# A nanobody against thioredoxin from Candidatus Parvarchaeota

The target is thioredoxin from Candidatus Parvarchaeota: MAENLDESTFHQTLKDTDLALVDFWAEWCMPCKMLEPVLAEVEKEMSGKLKFFRLNVDENPNIASEYGIEGIPTLIVFKQGKPLNAIVGFRPKAQLEKDINESIN

The starting nanobody, numbered sequentially rather than by an antibody scheme: QVQLQESGGGLVQAGGSLRLSCAASGIISNIFGMAWYRQTPGKQRERIAIIFRNGDTDYVDSVKGRFTISRDDAKNTMYLQMNSLIPEDTAVYYCNLKRIRGYGAEDFWGRGTQVTVSS

All structures and outcomes here are computed by a model, and none is measured in an assay.

## 1. Phe32→Leu + Asn54→Lys

This candidate is predicted to bind worse than the starting nanobody, which remains the parent sequence. Originally, Phe32 in CDR1 rests against the target's Ile76, Asn85 and Ala86, while Asn54 in CDR2 lies against its Glu66. With both replaced, the model finds no reliable binding arrangement. Leucine may cover less surface than the aromatic ring, and lysine may fit poorly despite the nearby acid, but their effects cannot be separated.

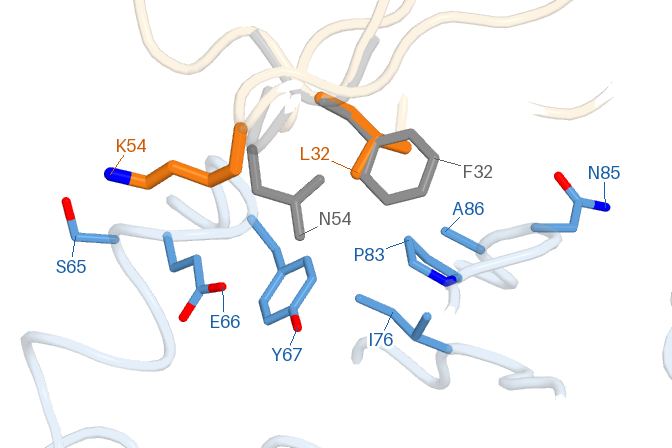
Phe32→Leu and Asn54→Lys, laid onto the parent's pose near target Glu66, Ile76, Asn85 and Ala86, with old side chains gray, new ones orange and target residues blue. Each close-up shows one of several predicted models, with close polar atoms joined by dashes; the discussion ignores those that don't recur across predictions.

## 2. Arg53→Ser

By the model, this candidate is less likely to bind, and it is set aside. Arg53 in CDR2 hydrogen-bonds to the backbone of target Ser65 and lies along Glu66 and Tyr67. With serine, the placement of the nanobody becomes uncertain. Serine can also donate a hydrogen bond, but it is probably too short to reach across this stretch of helix.

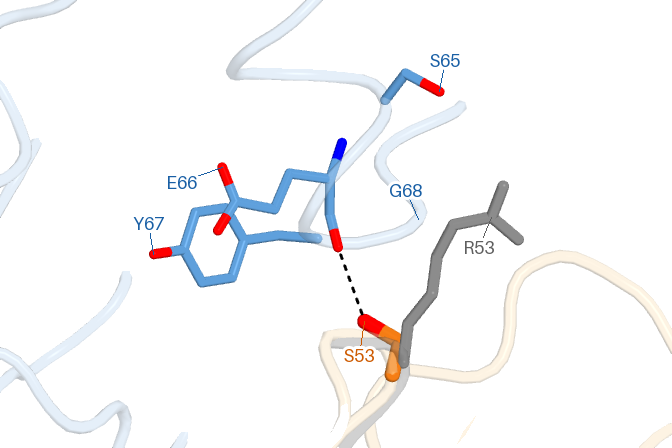
Arg53→Ser beside target Ser65, Glu66 and Tyr67.

## 3. Lys98→Phe

The replacement is predicted to bind better and becomes the parent sequence. Lys98 in CDR3 has no lasting contact with the target, whereas phenylalanine settles against target Val88. A nonpolar ring is a natural neighbor for valine, so the gain could come from the new contact, from removing a charge near a hydrophobic surface, or from both.

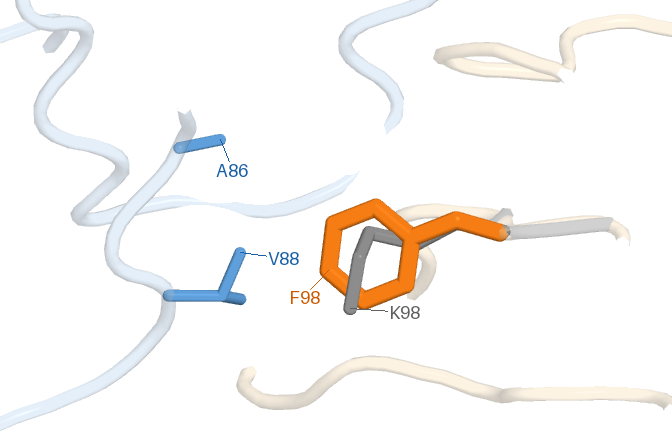
Lys98→Phe near target Ala86 and Val88.

## 4. Asn30→Arg + Phe52→Val + Asn54→Arg

Predicted binding is far worse, and the parent sequence is kept. In the parent, Asn30 of CDR1 hydrogen-bonds to target Glu70, Asn54 does the same with Glu66, and Phe52 of CDR2 covers Pro83 and Leu84. The candidate yields no dependable complex. Arginines might suit the glutamates in charge yet be too long for these sites, while valine offers much less surface than phenylalanine. Any of the three could be responsible.

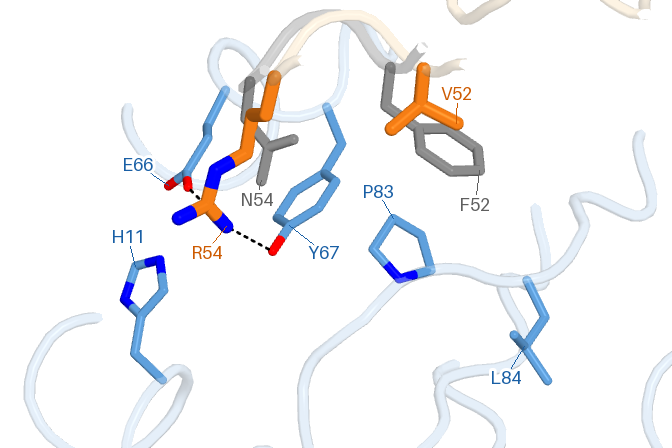
Asn54→Arg and Phe52→Val near target Glu66, Tyr67, Pro83 and Leu84.

## 5. Phe32→Leu + Ala105→Pro

The model rates this pair much less likely to bind, so neither replacement is retained. The parent sets Phe32 against the target's Ile76, Asn85 and Ala86, and Ala105 of CDR3 against its Val88. The candidate cannot be positioned with confidence. Besides the loss of the aromatic ring, proline restricts the backbone and removes an amide hydrogen, which may distort the loop.

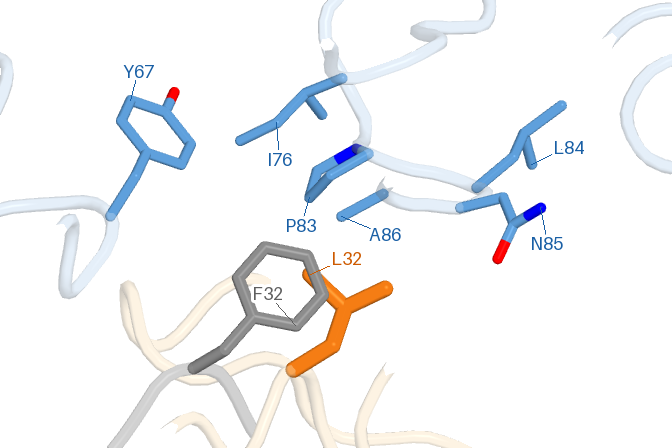
Phe32→Leu near target Ile76, Asn85 and Ala86.

## 6. Ile100→Leu + Gly102→Gln

This candidate is predicted to bind far worse and is dropped. In the parent's CDR3, Ile100 forms a main-chain hydrogen bond with target Glu70 and meets Gly71 and Val88, while Gly102 bonds to the main chain of Glu70 and Ile72. No convincing pose survives the replacements. Such backbone pairing demands a close approach, which leucine's different branching or glutamine's bulk could upset.

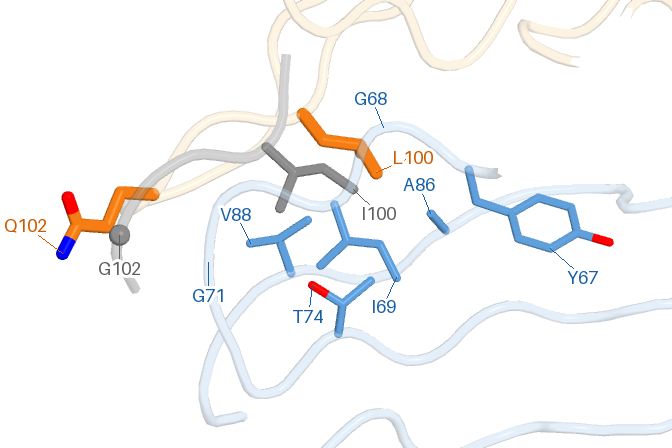
Ile100→Leu and Gly102→Gln near target Ile69, Gly71, Thr74 and Val88.

## 7. Arg53→Gln + Asp58→Asn

Together these CDR2 replacements are predicted to bind better, and both enter the parent sequence. Gln53 preserves arginine's contacts with target Glu66 and Tyr67, although the hydrogen bond to Ser65 is absent in this prediction. Position 58 only grazes target Leu84, before and after. Glutamine seems long enough to do what serine could not, but the contacts do not explain the gain or show which replacement supplies it.

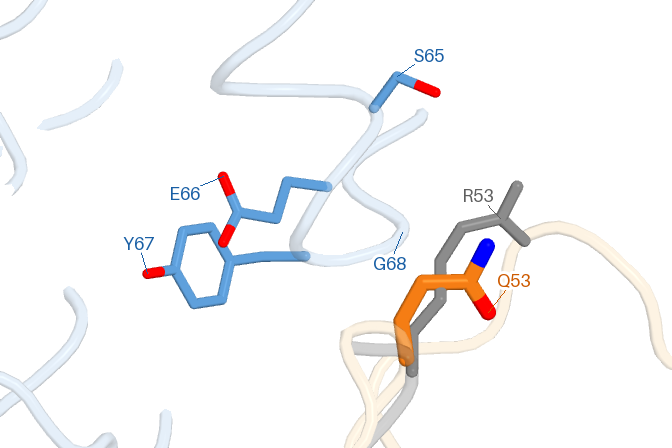
Arg53→Gln beside target Ser65, Glu66 and Tyr67.

## 8. Phe98→Val + Ile100→Arg

The candidate is far less likely to bind, by the model, and the parent stands. Both original side chains touch target Val88, and Ile100 also lies against Gly71 while its backbone pairs with Glu70. After the change, the nanobody has no well-defined position. Arginine would bring a long, charged group into a close, largely nonpolar contact, although the smaller residue at 98 may contribute too.

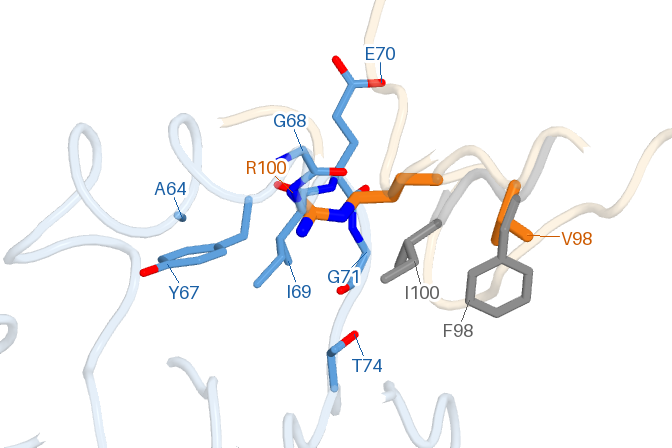
Ile100→Arg and Phe98→Val, laid onto the parent's pose near target Ile69, Glu70, Gly71 and Thr74.

## 9. Phe98→Thr

Predicted binding is about the same, so Phe98 stays. Threonine gives up the ring's contact with target Val88 and finds no consistent substitute. That contact therefore seems dispensable here, and the earlier gain may owe more to removing lysine than to adding phenylalanine. Since threonine resembles valine in shape, the result also casts suspicion on Arg100 in the previous candidate.

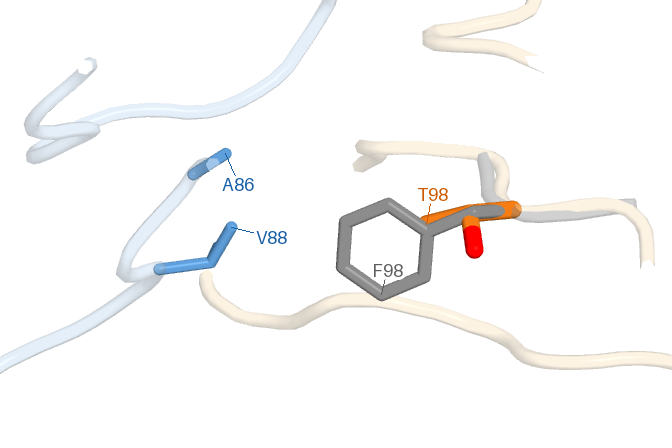
Phe98→Thr near target Ala86 and Val88.

## 10. Ala105→Gly

The model predicts better binding, and Gly105 is carried forward. Alanine's methyl group sits against target Val88, whereas glycine only brushes it. Added contact thus cannot account for the improvement. Glycine may relieve crowding or allow a backbone conformation that seats the rest of CDR3 more comfortably.

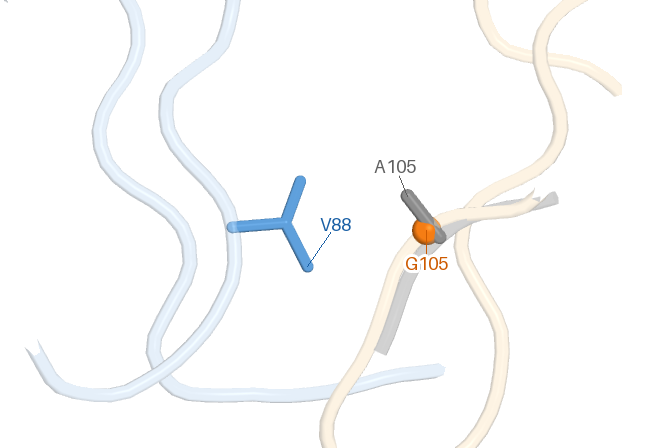
Ala105→Gly beside target Val88.

## 11. Asn30→Leu

This single replacement is predicted to bind far worse and is not kept. The amide of Asn30 lies against target Glu70 and hydrogen-bonds to it, and with leucine the model loses confidence in the complex. The two side chains are similar in size, so polarity is a likely cause: leucine cannot offer the glutamate a hydrogen bond. An effect on the shape of CDR1 is also possible.

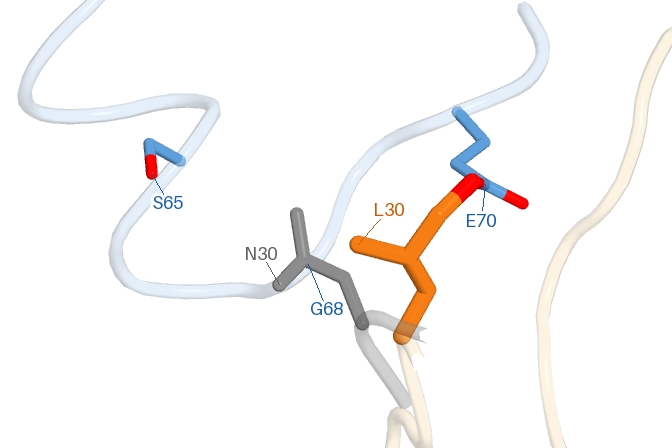
Asn30→Leu near target Ser65, Gly68 and Glu70.

## 12. Ile100→Lys

With lysine here, the nanobody is much less likely to bind, by the model, and isoleucine remains. The parent's contacts with target Gly71 and Val88, and its backbone bond to Glu70, give way to an unresolved pose. This candidate isolates position 100 and shows that a positive charge near Glu70 is not enough. Together with the leucine and arginine candidates, it suggests that the site favors isoleucine's compact, β-branched, nonpolar shape.

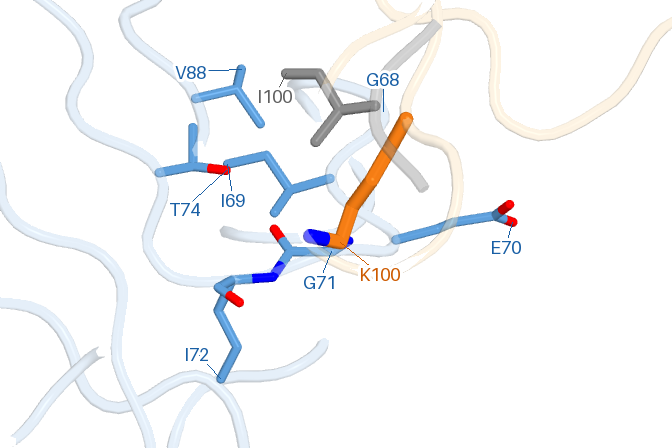
Ile100→Lys, laid onto the parent's pose near target Glu70, Gly71, Thr74 and Val88.

## 13. Phe32→Leu + Asp56→Gly

Binding is predicted to be far worse, leaving the parent sequence unchanged. Phe32 had covered the target's Ile76, Asn85 and Ala86, and Asp56 of CDR2 had lain against its Lys82 and Pro83. No trustworthy arrangement emerges without them. Glycine removes both a contact surface and a negative charge near the lysine. Leu32 has now appeared in three poorer candidates, which makes it suspect, though it has always had a companion replacement.

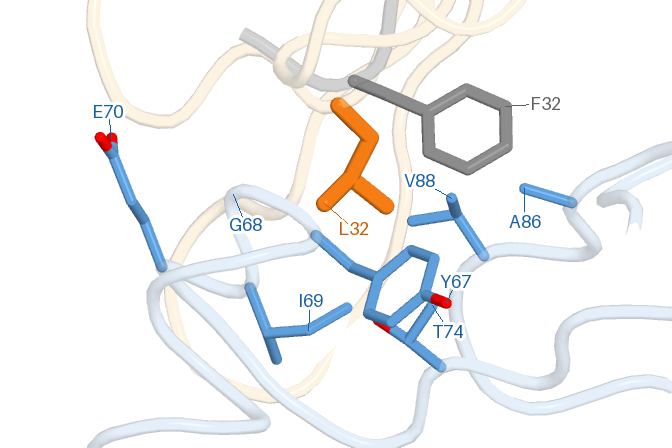
Phe32→Leu near target Tyr67, Thr74, Ala86 and Val88.

## 14. Ile31→Val + Gln53→Lys + Gly102→Ser

The combination is predicted to bind better and becomes the parent sequence. In CDR1, Val31 loses isoleucine's faint contact with target Tyr67 and Gly68. Lys53 keeps the hydrogen bond to the Ser65 backbone, which Gln53 makes in the current parent, and adds contact with Tyr67. Ser102 retains the main-chain bond to Glu70 but loses the one to Ile72.

Elsewhere, the nanobody's Phe32 gains target Tyr67 and its Ile100 gains Ile69 and Thr74, while its Tyr103 leaves target Pro31. The interface appears to settle more closely around Phe32 and Ile100, but no single replacement can be credited.

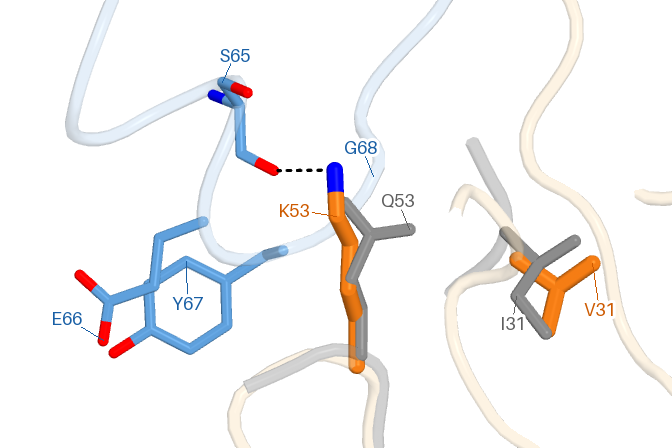
Gln53→Lys and Ile31→Val near target Ser65, Glu66, Tyr67 and Gly68.

## 15. Gly105→Gln

The model finds this candidate less likely to bind, so glycine is retained. Glutamine makes fuller contact with target Val88, but Ile100 loses its contact with target Thr74, and Ser102 loses its backbone bond to Glu70. A larger side chain at 105 appears to nudge CDR3 out of place, consistent with the earlier preference for glycine over alanine.

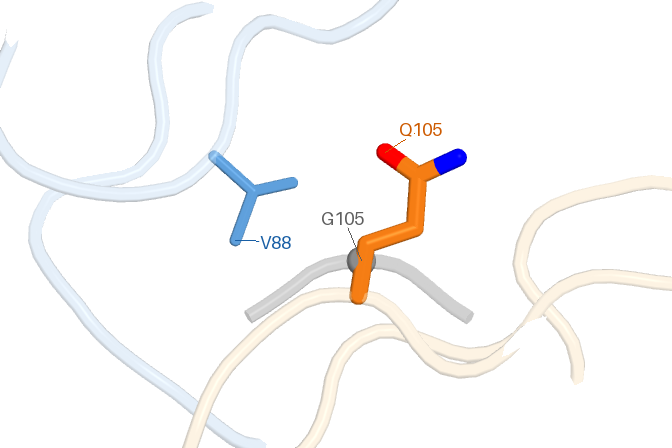
Gly105→Gln beside target Val88.

## 16. Asp56→Asn + Arg101→Tyr + Gly105→Thr

This candidate is predicted to bind far worse and is discarded. In the parent, Asp56 lies against target Lys82 and Pro83, Arg101 of CDR3 forms a salt bridge with Glu70, and Gly105 sits lightly beside Val88. The model cannot settle on a pose for the candidate. Two charges complementary to the target disappear and bulk returns at 105, each a plausible cause.

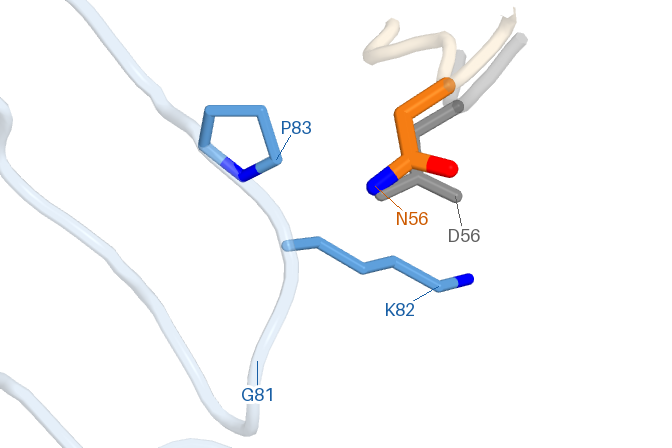
Asp56→Asn near target Gly81, Lys82 and Pro83.

## The resulting design

The best design is candidate 14, which carries Ile31→Val + Arg53→Lys + Asp58→Asn + Lys98→Phe + Gly102→Ser + Ala105→Gly. It is predicted to bind far better than the starting nanobody, with a confidently modelled interface.

Its sequence is: QVQLQESGGGLVQAGGSLRLSCAASGIISNVFGMAWYRQTPGKQRERIAIIFKNGDTNYVDSVKGRFTISRDDAKNTMYLQMNSLIPEDTAVYYCNLFRIRSYGGEDFWGRGTQVTVSS

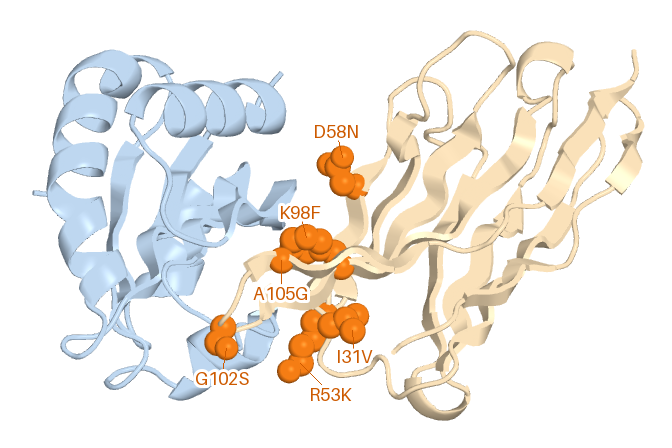
The final complex, with the target pale blue, the nanobody pale orange and side chains that differ from the start shown as orange spheres.

## What the predictions favor against this target

The predictions favor a CDR3 that runs closely along the target's Glu70 loop. The nanobody's Ile100 and Ser102 pair with the Glu70 backbone, while Arg99 and Arg101 form salt bridges to its side chain. Position 100 prefers isoleucine, which fits against target Ile69, Gly71, Thr74 and Val88. Position 102 accommodates glycine or serine, 105 does best as glycine, and 98 accepts phenylalanine or threonine.

In the other loops, the favored designs keep aromatic Phe32 against target Tyr67, Ile76, Asn85 and Ala86, and Phe52 against Pro83 and Leu84. Asn54 bonds to target Glu66, and Asp56 sits beside Lys82. These four residues were changed only in combinations, so their individual importance is uncertain. Framework Arg47, never varied, bonds to the target's Leu84 backbone. Position 53 favors a long polar side chain that reaches target Ser65 and Tyr67. Asn30 is also worth keeping, although its bond to Glu70 is not among the final contacts.

The changes to avoid, by the model, are lysine at 100, leucine at 30, serine at 53 and bulk at 105, where extra local contact appears to cost more valuable interactions elsewhere in the loop.